# Nanobody design against a DUF2922 domain-containing protein

Target, from Bacillota: MEQTLRLIFRNAEGRTVTMSVSNPKDPLESTDVDNAMDLIISTDIFQTSGGSITEKVKAEVVSRQVNTILEF

Starting nanobody, numbered sequentially: QVQLVESGGGLVQPGGSLRLSCAASGITSDRYVMGWYRQAPGKQRELVARSTSDGSTKYADSVKGRFTISRDNDKSTVYLQMNSLKPEDTAVYYCNILVPLNPDGDIEFSWGQGTQVTVSS

This is the structural model for those sequences.
């Protein structure tokens, strides 16, 4: 089971920006995620084509499971 | 994977000073942000200070003029110099890092284990 934490923002042009954290710690605390998103907004090292990241939208955990049903 | 090791916490009297250290290893980019957060019992974790790899800094209003974030010349260690400590500064202090890993938006987000700072007479 593979998990990815998706951090979803808007930039200054209003476009959606997604950042991904592989193998997030388990369990996730929502305050740790919120703090990470605030930190991303507070710095200019995370560039987008539509300007700086200005708004937090949501954070999601995406789980992926691969079951092999055929192998040659 | 970045590893963070914090040190420098302890017990100190009001008005005293402490210097926290956070040593990072495994950083794979020349662009990153490291920061210090703190959490007192019953309170939300709050930003204390952060520094980008190119030297930009930011401080919480409650610590401006008293706390200073700095980096080692080799850029792998950040320090938090805490002066004029008050009982209200008592908390567990956490170091963290955010690193852009590729242009596709992948990032690394890691926390240290925390170090206790207690300001009490």
């Amino acid at each position: 089971m593979e998990q990815t934490l998706r951090l979803i923002f808007r930039n200054a042009e209003g476009r959606t920006v997604t950042m991904s954290v592989s193998n997030p710690k388990d369990p996730l605390e929502s305050t740790d995620v919120d703090n990470a998103m605030d930190l991303i907004i507070s710095t200019d090292i995370f560039q987008t084509s539509g300007g700086s990241i200005t708004e937090k939208v949501k954070a999601e955990v995406v789980s992926r499971q691969v079951n092999t049903i055929l192998e040659f | 994977q970045v590893q963070l090791v914090e040190s420098g916490g302890g017990l100190v009297q009001p008005g005293g000073s402490l210097r926290l250290s956070c040593a990072a290893s495994g950083i794979t980019s020349d662009r990153y942000v490291m920061g210090w957060y703190r959490q007192a019992p019953g309170k939300q974790r709050e930003l204390v200070a952060r520094s980008t790899s190119d030297g930009s800094t930011k401080y919480a209003d409650s610590v401006k003029g008293r706390f200073t974030i700095s980096r080692d010349n080799d850029k792998s260690t950040v320090y938090l110099q805490m002066n004029s400590l008050k009982p209200e500064d008592t908390a567990v202090y956490y170091c963290n890092i955010l690193v852009p890993l590729n242009p596709d938006g992948d990032i690394e987000f890691s926390w240290g284990q925390g170090t206790q700072v207690t300001v009490s007479s």

All structures and effects reported here were computed rather than measured.

## Candidate 1

V33E+R50V+D106F was predicted to diminish binding sharply, and the complex could not be modelled reliably. In the starting reference, V33 in CDR1 rested against target L39 and I45, while R50 in CDR2 hydrogen-bonded to target S42. Placing a charge against hydrophobic residues and removing those bonds may both have hurt.

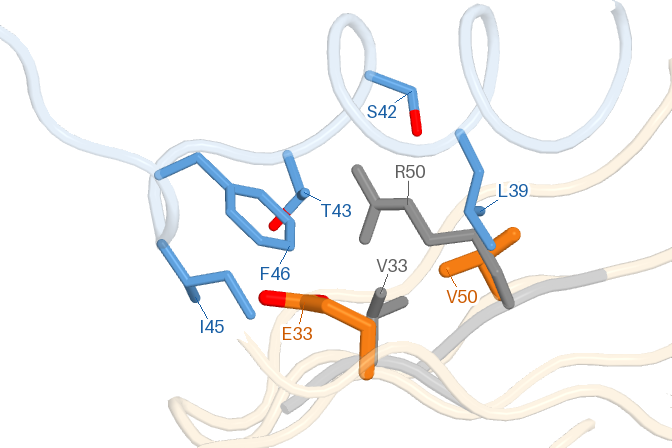
V33E+R50V overlaid on the reference pose near target L39, S42 and I45, with old side chains gray, new ones orange and target residues blue. Only one of the repeated predictions is pictured each time, with dashes for its possible hydrogen bonds; the text follows the consensus of the predictions, so the two can differ.

## Candidate 2

The Y32D+D104E+F109Y variant was expected to be a stronger binder and became the reference. In CDR3, F109 had leaned on target V21 and A36. Tyrosine kept the A36 contact and added hydrogen bonds to target N35 and the target D32 backbone. Neither new acidic residue touched the target consistently, so the added hydroxyl was a plausible, though unisolated, cause.

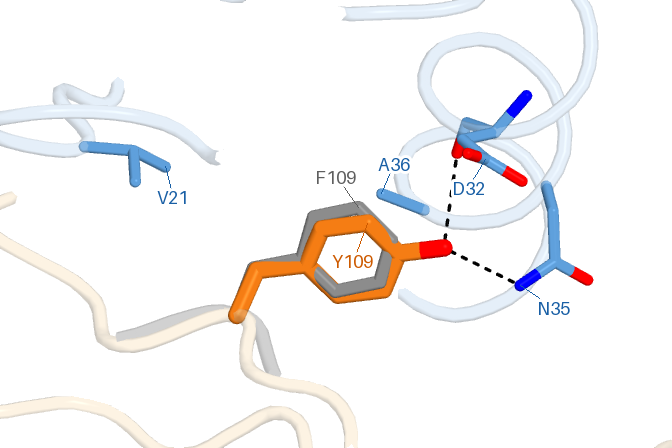
F109Y beside target V21, D32, N35 and A36.

## Candidate 3

R31K left predicted binding essentially unchanged and was not kept. Arginine in CDR1 had lain against target I45, which lysine only grazed. Binder V33 picked up contact with I45, perhaps compensating.

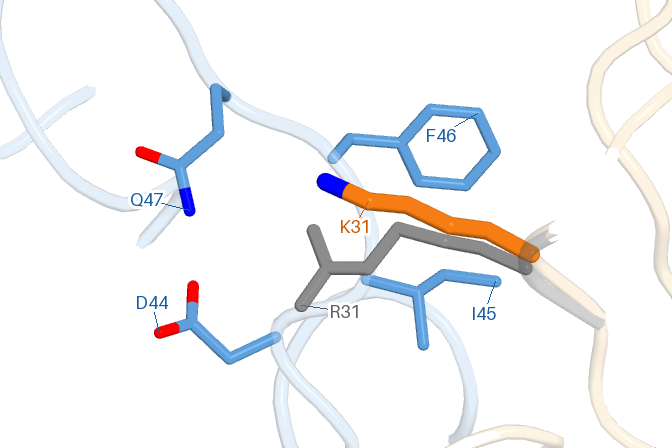
R31K near target D44, I45 and F46.

## Candidate 4

With G105L, the nanobody was expected to be a weaker binder. This CDR3 position kept its backbone hydrogen bond to target S20 and gained contact with target M19. However, framework Y37 lost target N35, and Y109 lost its bond to the target D32 backbone, suggesting that the added bulk disturbed the fit elsewhere.

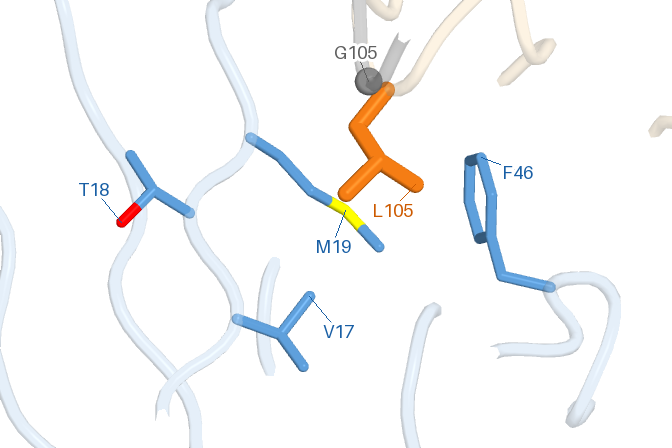
G105L beside target T18, M19 and F46.

## Candidate 5

P100I was predicted to boost binding and was carried forward. Proline in CDR3 had contacted target F46, whereas isoleucine reached both I45 and F46. The branched side chain probably covered this hydrophobic patch well, although binder L98 lost contact with both residues.

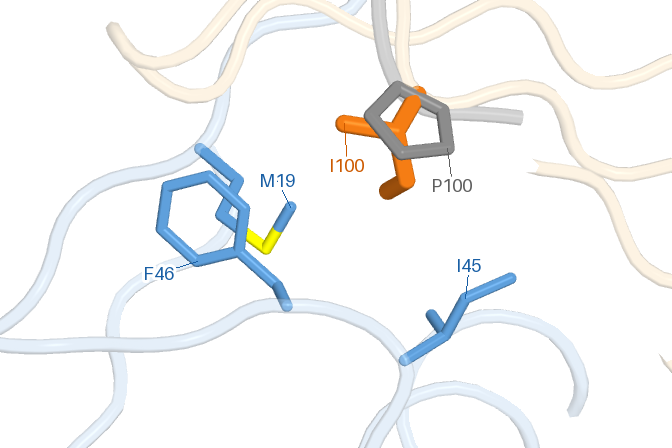
P100I beside target I45 and F46.

## Candidate 6

V33I+G105S+Y109M gave what was expected to be a much weaker binder, with no dependable placement on the target. Methionine could not replace the hydrogen bond from Y109 to target N35, and the other mutations enlarged residues already close to the target. Their separate effects were unresolved.

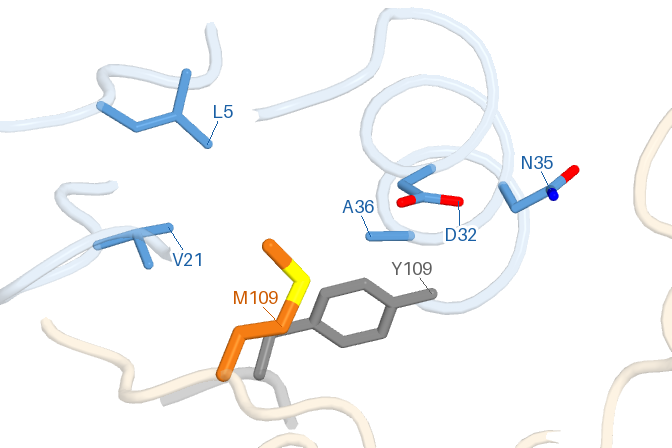
Y109M near target D32, N35 and A36.

## Candidate 7

L98V+D106L+I107G was predicted to diminish binding greatly, leaving the binding mode uncertain. In the reference, L98 met target A36, L39 and I40, and I107 met target V21. Shortening one CDR3 side chain and deleting the other plausibly stripped hydrophobic contact from the interface.

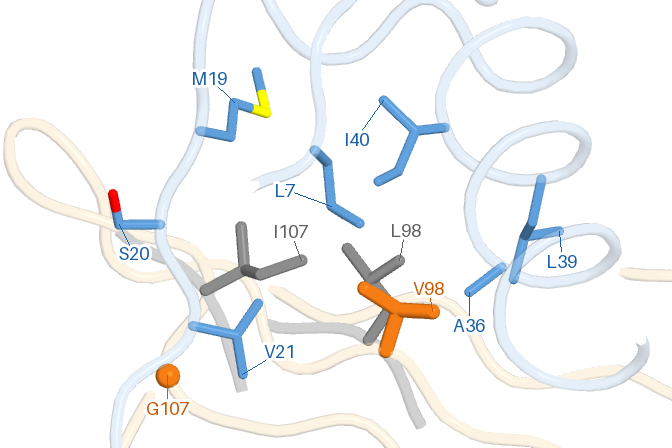
I107G+L98V near target V21, A36, L39 and I40.

## Candidate 8

The D32N+V33W+Y109L candidate was expected to be a far weaker binder, and no convincing complex emerged. Binder V33 had fitted among target L39, T43 and I45, where tryptophan may have been too large. Leucine at 109 also removed the hydroxyl that had bonded to target N35.

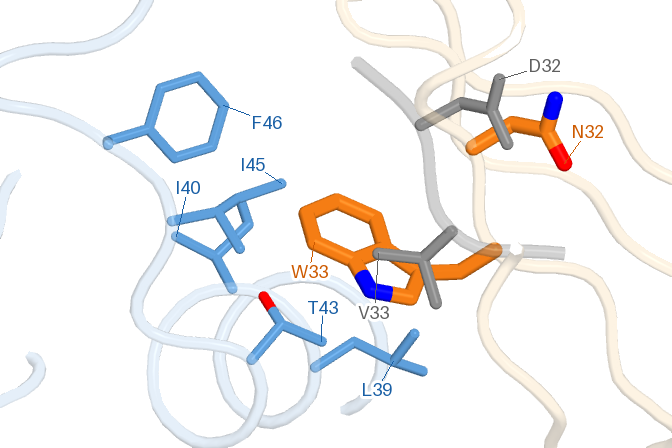
V33W+D32N near target L39, T43 and I45.

## Candidate 9

L98V+G105Q+Y109W was predicted to diminish binding substantially. W109 gave up the hydrogen bond to target N35 but reached hydrophobic target L5, L7, V21 and V33. Meanwhile, V98 lost target A36 and L39, and Q105 lost the backbone bond to target S20. These losses may have outweighed the tryptophan's wider reach.

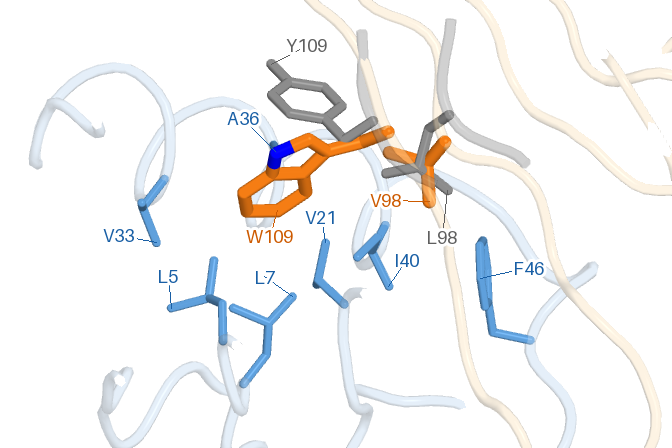
Y109W+L98V among target L5, V21, A36 and I40.

## Candidate 10

For R31K+D32L+Y109H, the expectation was a much weaker binder, without a trustworthy structure. R31 had hydrogen-bonded to the target I45 backbone, but lysine alone had been tolerated earlier. That pointed toward the smaller, more polar ring at 109, the leucine at 32, or the combination.

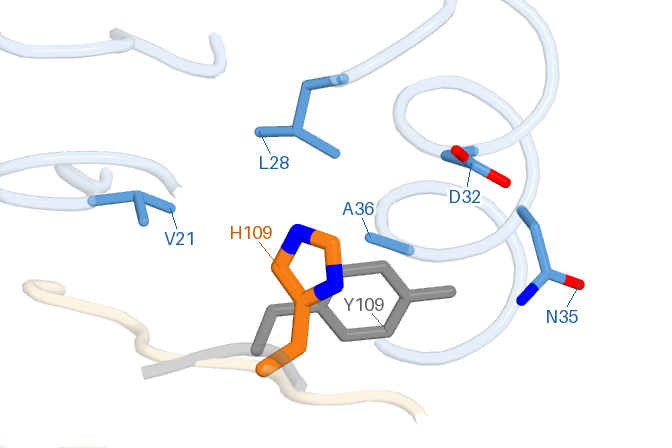
Y109H overlaid on the reference pose near target D32, N35 and A36.

## Candidate 11

V33N+D106Y+Y109M was predicted to diminish binding severely, and the nanobody's position was again unclear. Asparagine put a polar group where valine had met target L39 and I45, and methionine removed the ring lying against target D32 and A36. Either could have contributed.

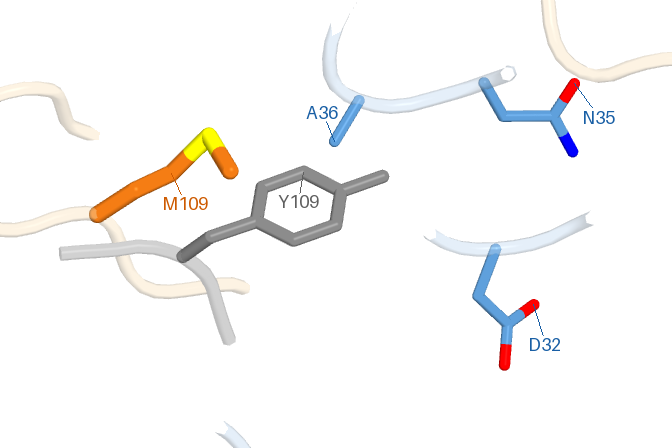
Y109M beside target D32, N35 and A36.

## Candidate 12

Combining D32M+E104R+G105W produced what was expected to be a far weaker binder. Binder positions 32 and 104 stayed peripheral, while W105 gained target M19, F46 and T48. As with leucine at 105, Y37 lost target N35, and here I100 also lost target I45. Bulk at 105 again seemed to cost contacts elsewhere.

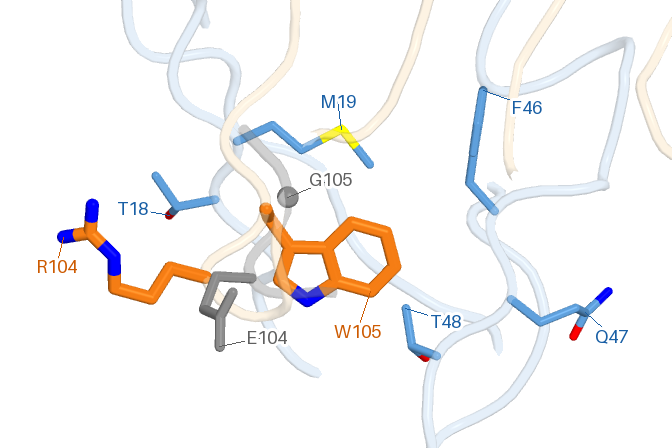
G105W+E104R near target T18, M19, F46 and T48.

## Candidate 13

G105L, now on the I100 reference, was predicted to diminish binding sharply. Leucine again reached target M19 and kept the backbone bond to target S20, but Y37 and Y109 both lost their hydrogen bonds to target N35. This second single mutation supported a preference for glycine, perhaps for its small size or backbone freedom.

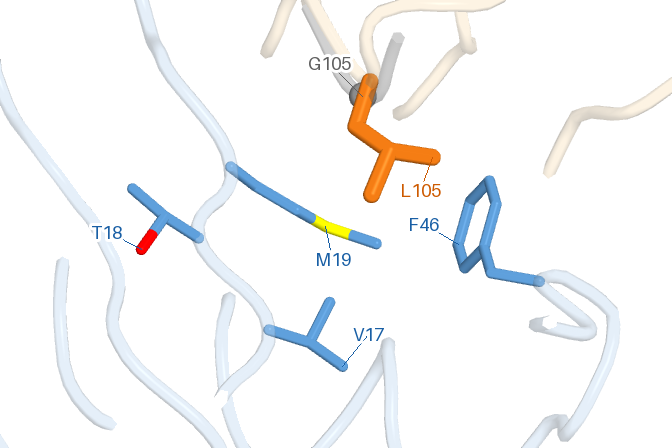
G105L near target V17, M19 and F46.

## Candidate 14

The I100P+D106W+Y109W variant was expected to be a stronger binder and became the reference. The nanobody shifted on the target. D106 had only brushed target S20, whereas W106 lay across target strand residues T4, S20, V21 and S22. W109 traded the bond to target N35 for contacts with target L5, V21, L28 and V33, retaining target D32 and A36.

The restored P100 touched only target F46, and I107 gained target M19 and F46. Broad burial of the two rings probably helped, though neither was tested alone. Unlike in candidate 9, W109 was accompanied by L98 and G105.

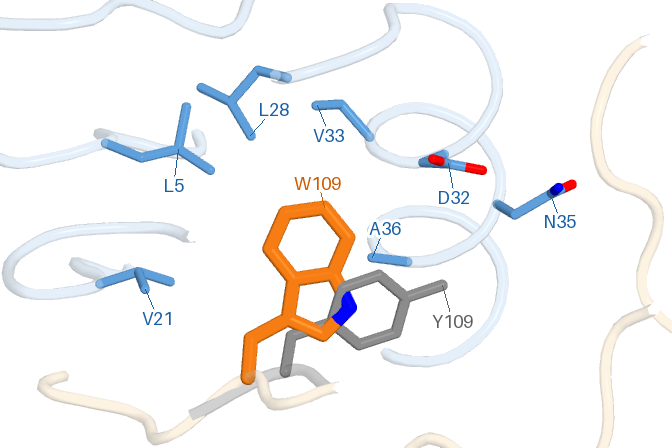
Y109W among target L5, V21, L28, V33 and A36.

## Candidate 15

Reintroducing P100I was predicted to diminish binding greatly. Isoleucine again reached target I45 and F46, but W106 lost target V21 and I107 lost target F46. The mutation that had helped earlier now hurt, possibly because the tryptophan-bearing loop relied on proline to hold its shape.

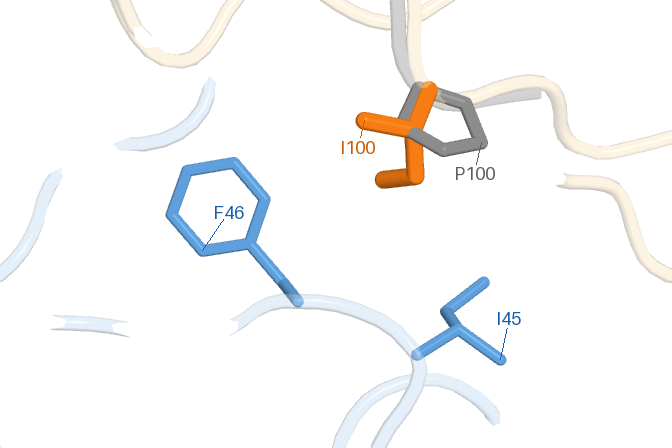
P100I against target I45 and F46.

## Candidate 16

R31S+R50K+P100G was expected to yield a much weaker binder, with no reliable complex. R31 had bonded to the target I45 backbone, R50 had rested on target L39 and T43, and P100 had met target F46. All three side chains shrank, and glycine may also have loosened CDR3.

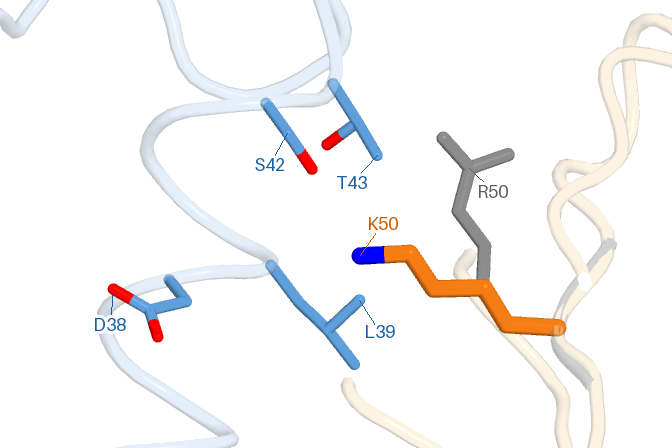
R50K overlaid on the reference pose near target L39, S42 and T43.

## Candidate 17

I107V was predicted to diminish binding. Valine kept the backbone bond to target S20 and the contacts with target M19 and F46, but no longer reached target V21. The missing carbon likely left this hydrophobic site underfilled.

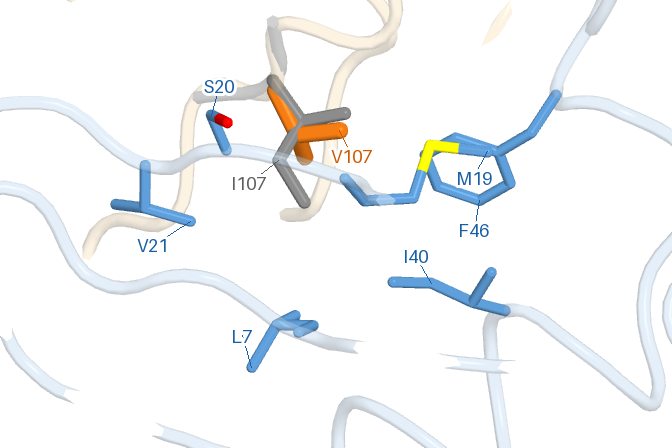
I107V near target M19, S20, V21 and F46.

## Candidate 18

With R31S+D54G+L98I, the nanobody was expected to be a far weaker binder. Serine lost the arginine's hydrogen bond to the target I45 backbone, and position 54 stayed clear of the target. I98 kept target A36 and L39 and added target I40 and F46. The lost bond may have mattered, but the contacts did not explain so large a drop.

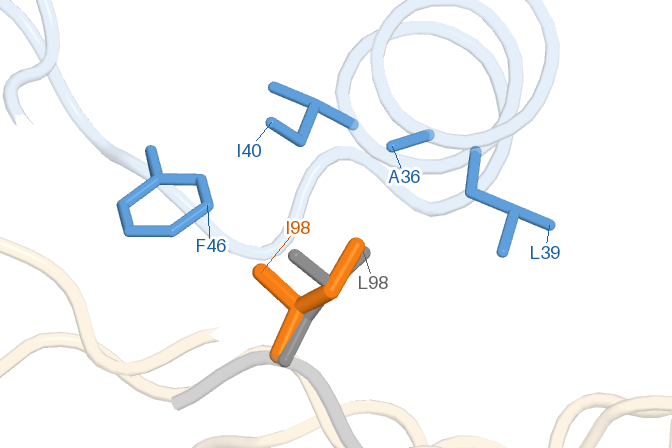
L98I beside target A36, L39, I40 and F46.

## Candidate 19

V33G+R50K+I107L was predicted to diminish binding steeply, and the model settled on no credible arrangement. Glycine removed the side chain that had met target T43 and I45, lysine shortened the one beside target L39, and leucine changed the branching against target M19, V21 and F46. No single mutation could be blamed.

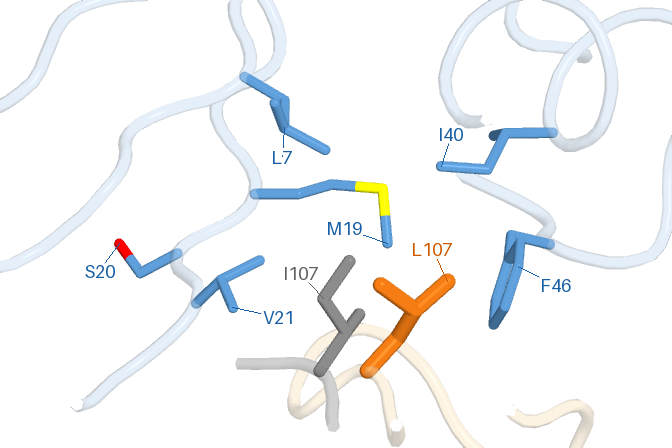
I107L near target M19, V21 and F46.

## Final design

Candidate 14 was the best overall: QVQLVESGGGLVQPGGSLRLSCAASGITSDRDVMGWYRQAPGKQRELVARSTSDGSTKYADSVKGRFTISRDNDKSTVYLQMNSLKPEDTAVYYCNILVPLNPEGWIEWSWGQGTQVTVSS

It carried Y32D+D104E+D106W+F109W relative to the start and was expected to be a much stronger binder, although its interface was modelled with only moderate confidence.

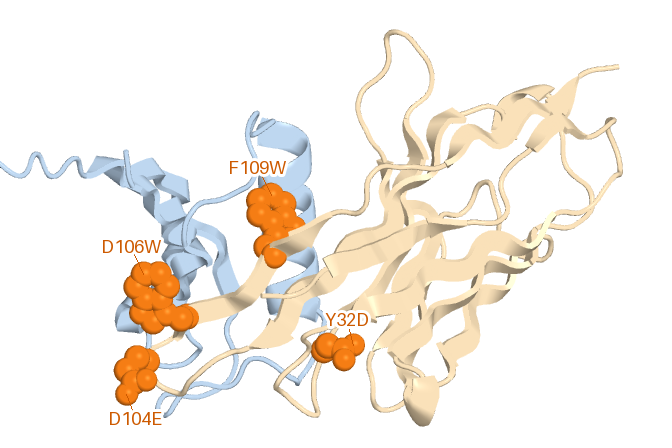
The final complex, with the target pale blue, the binder pale orange and side chains that differ from the start as orange spheres.

## What the predictions favored

CDR3 carried most of the interface. The predictions favored backbone pairing of binder G105 and I107 with target S20, with isoleucine filling the site at target M19, V21 and F46. They also favored tryptophans introduced together: W106 across the target strands and W109 in the hydrophobic region around target L5, V21, L28 and A36. With these rings present, proline was preferred at 100.

Around this core, the best design kept small, hydrophobic V33 against target T43 and I45, L98 against target A36 and L39, and long arginines at 31 and 50. Framework R45 formed a salt bridge with target D32. Evidence for individual side chains here was limited, since most were changed only in combination or not at all.

The predictions argued against bulk at binder position 105 and against shortening I107. Every combination that replaced binder V33 or L98, or put methionine, leucine or histidine at 109, also fared poorly. A new contact was no guarantee of a predicted gain, especially when established contacts were lost elsewhere.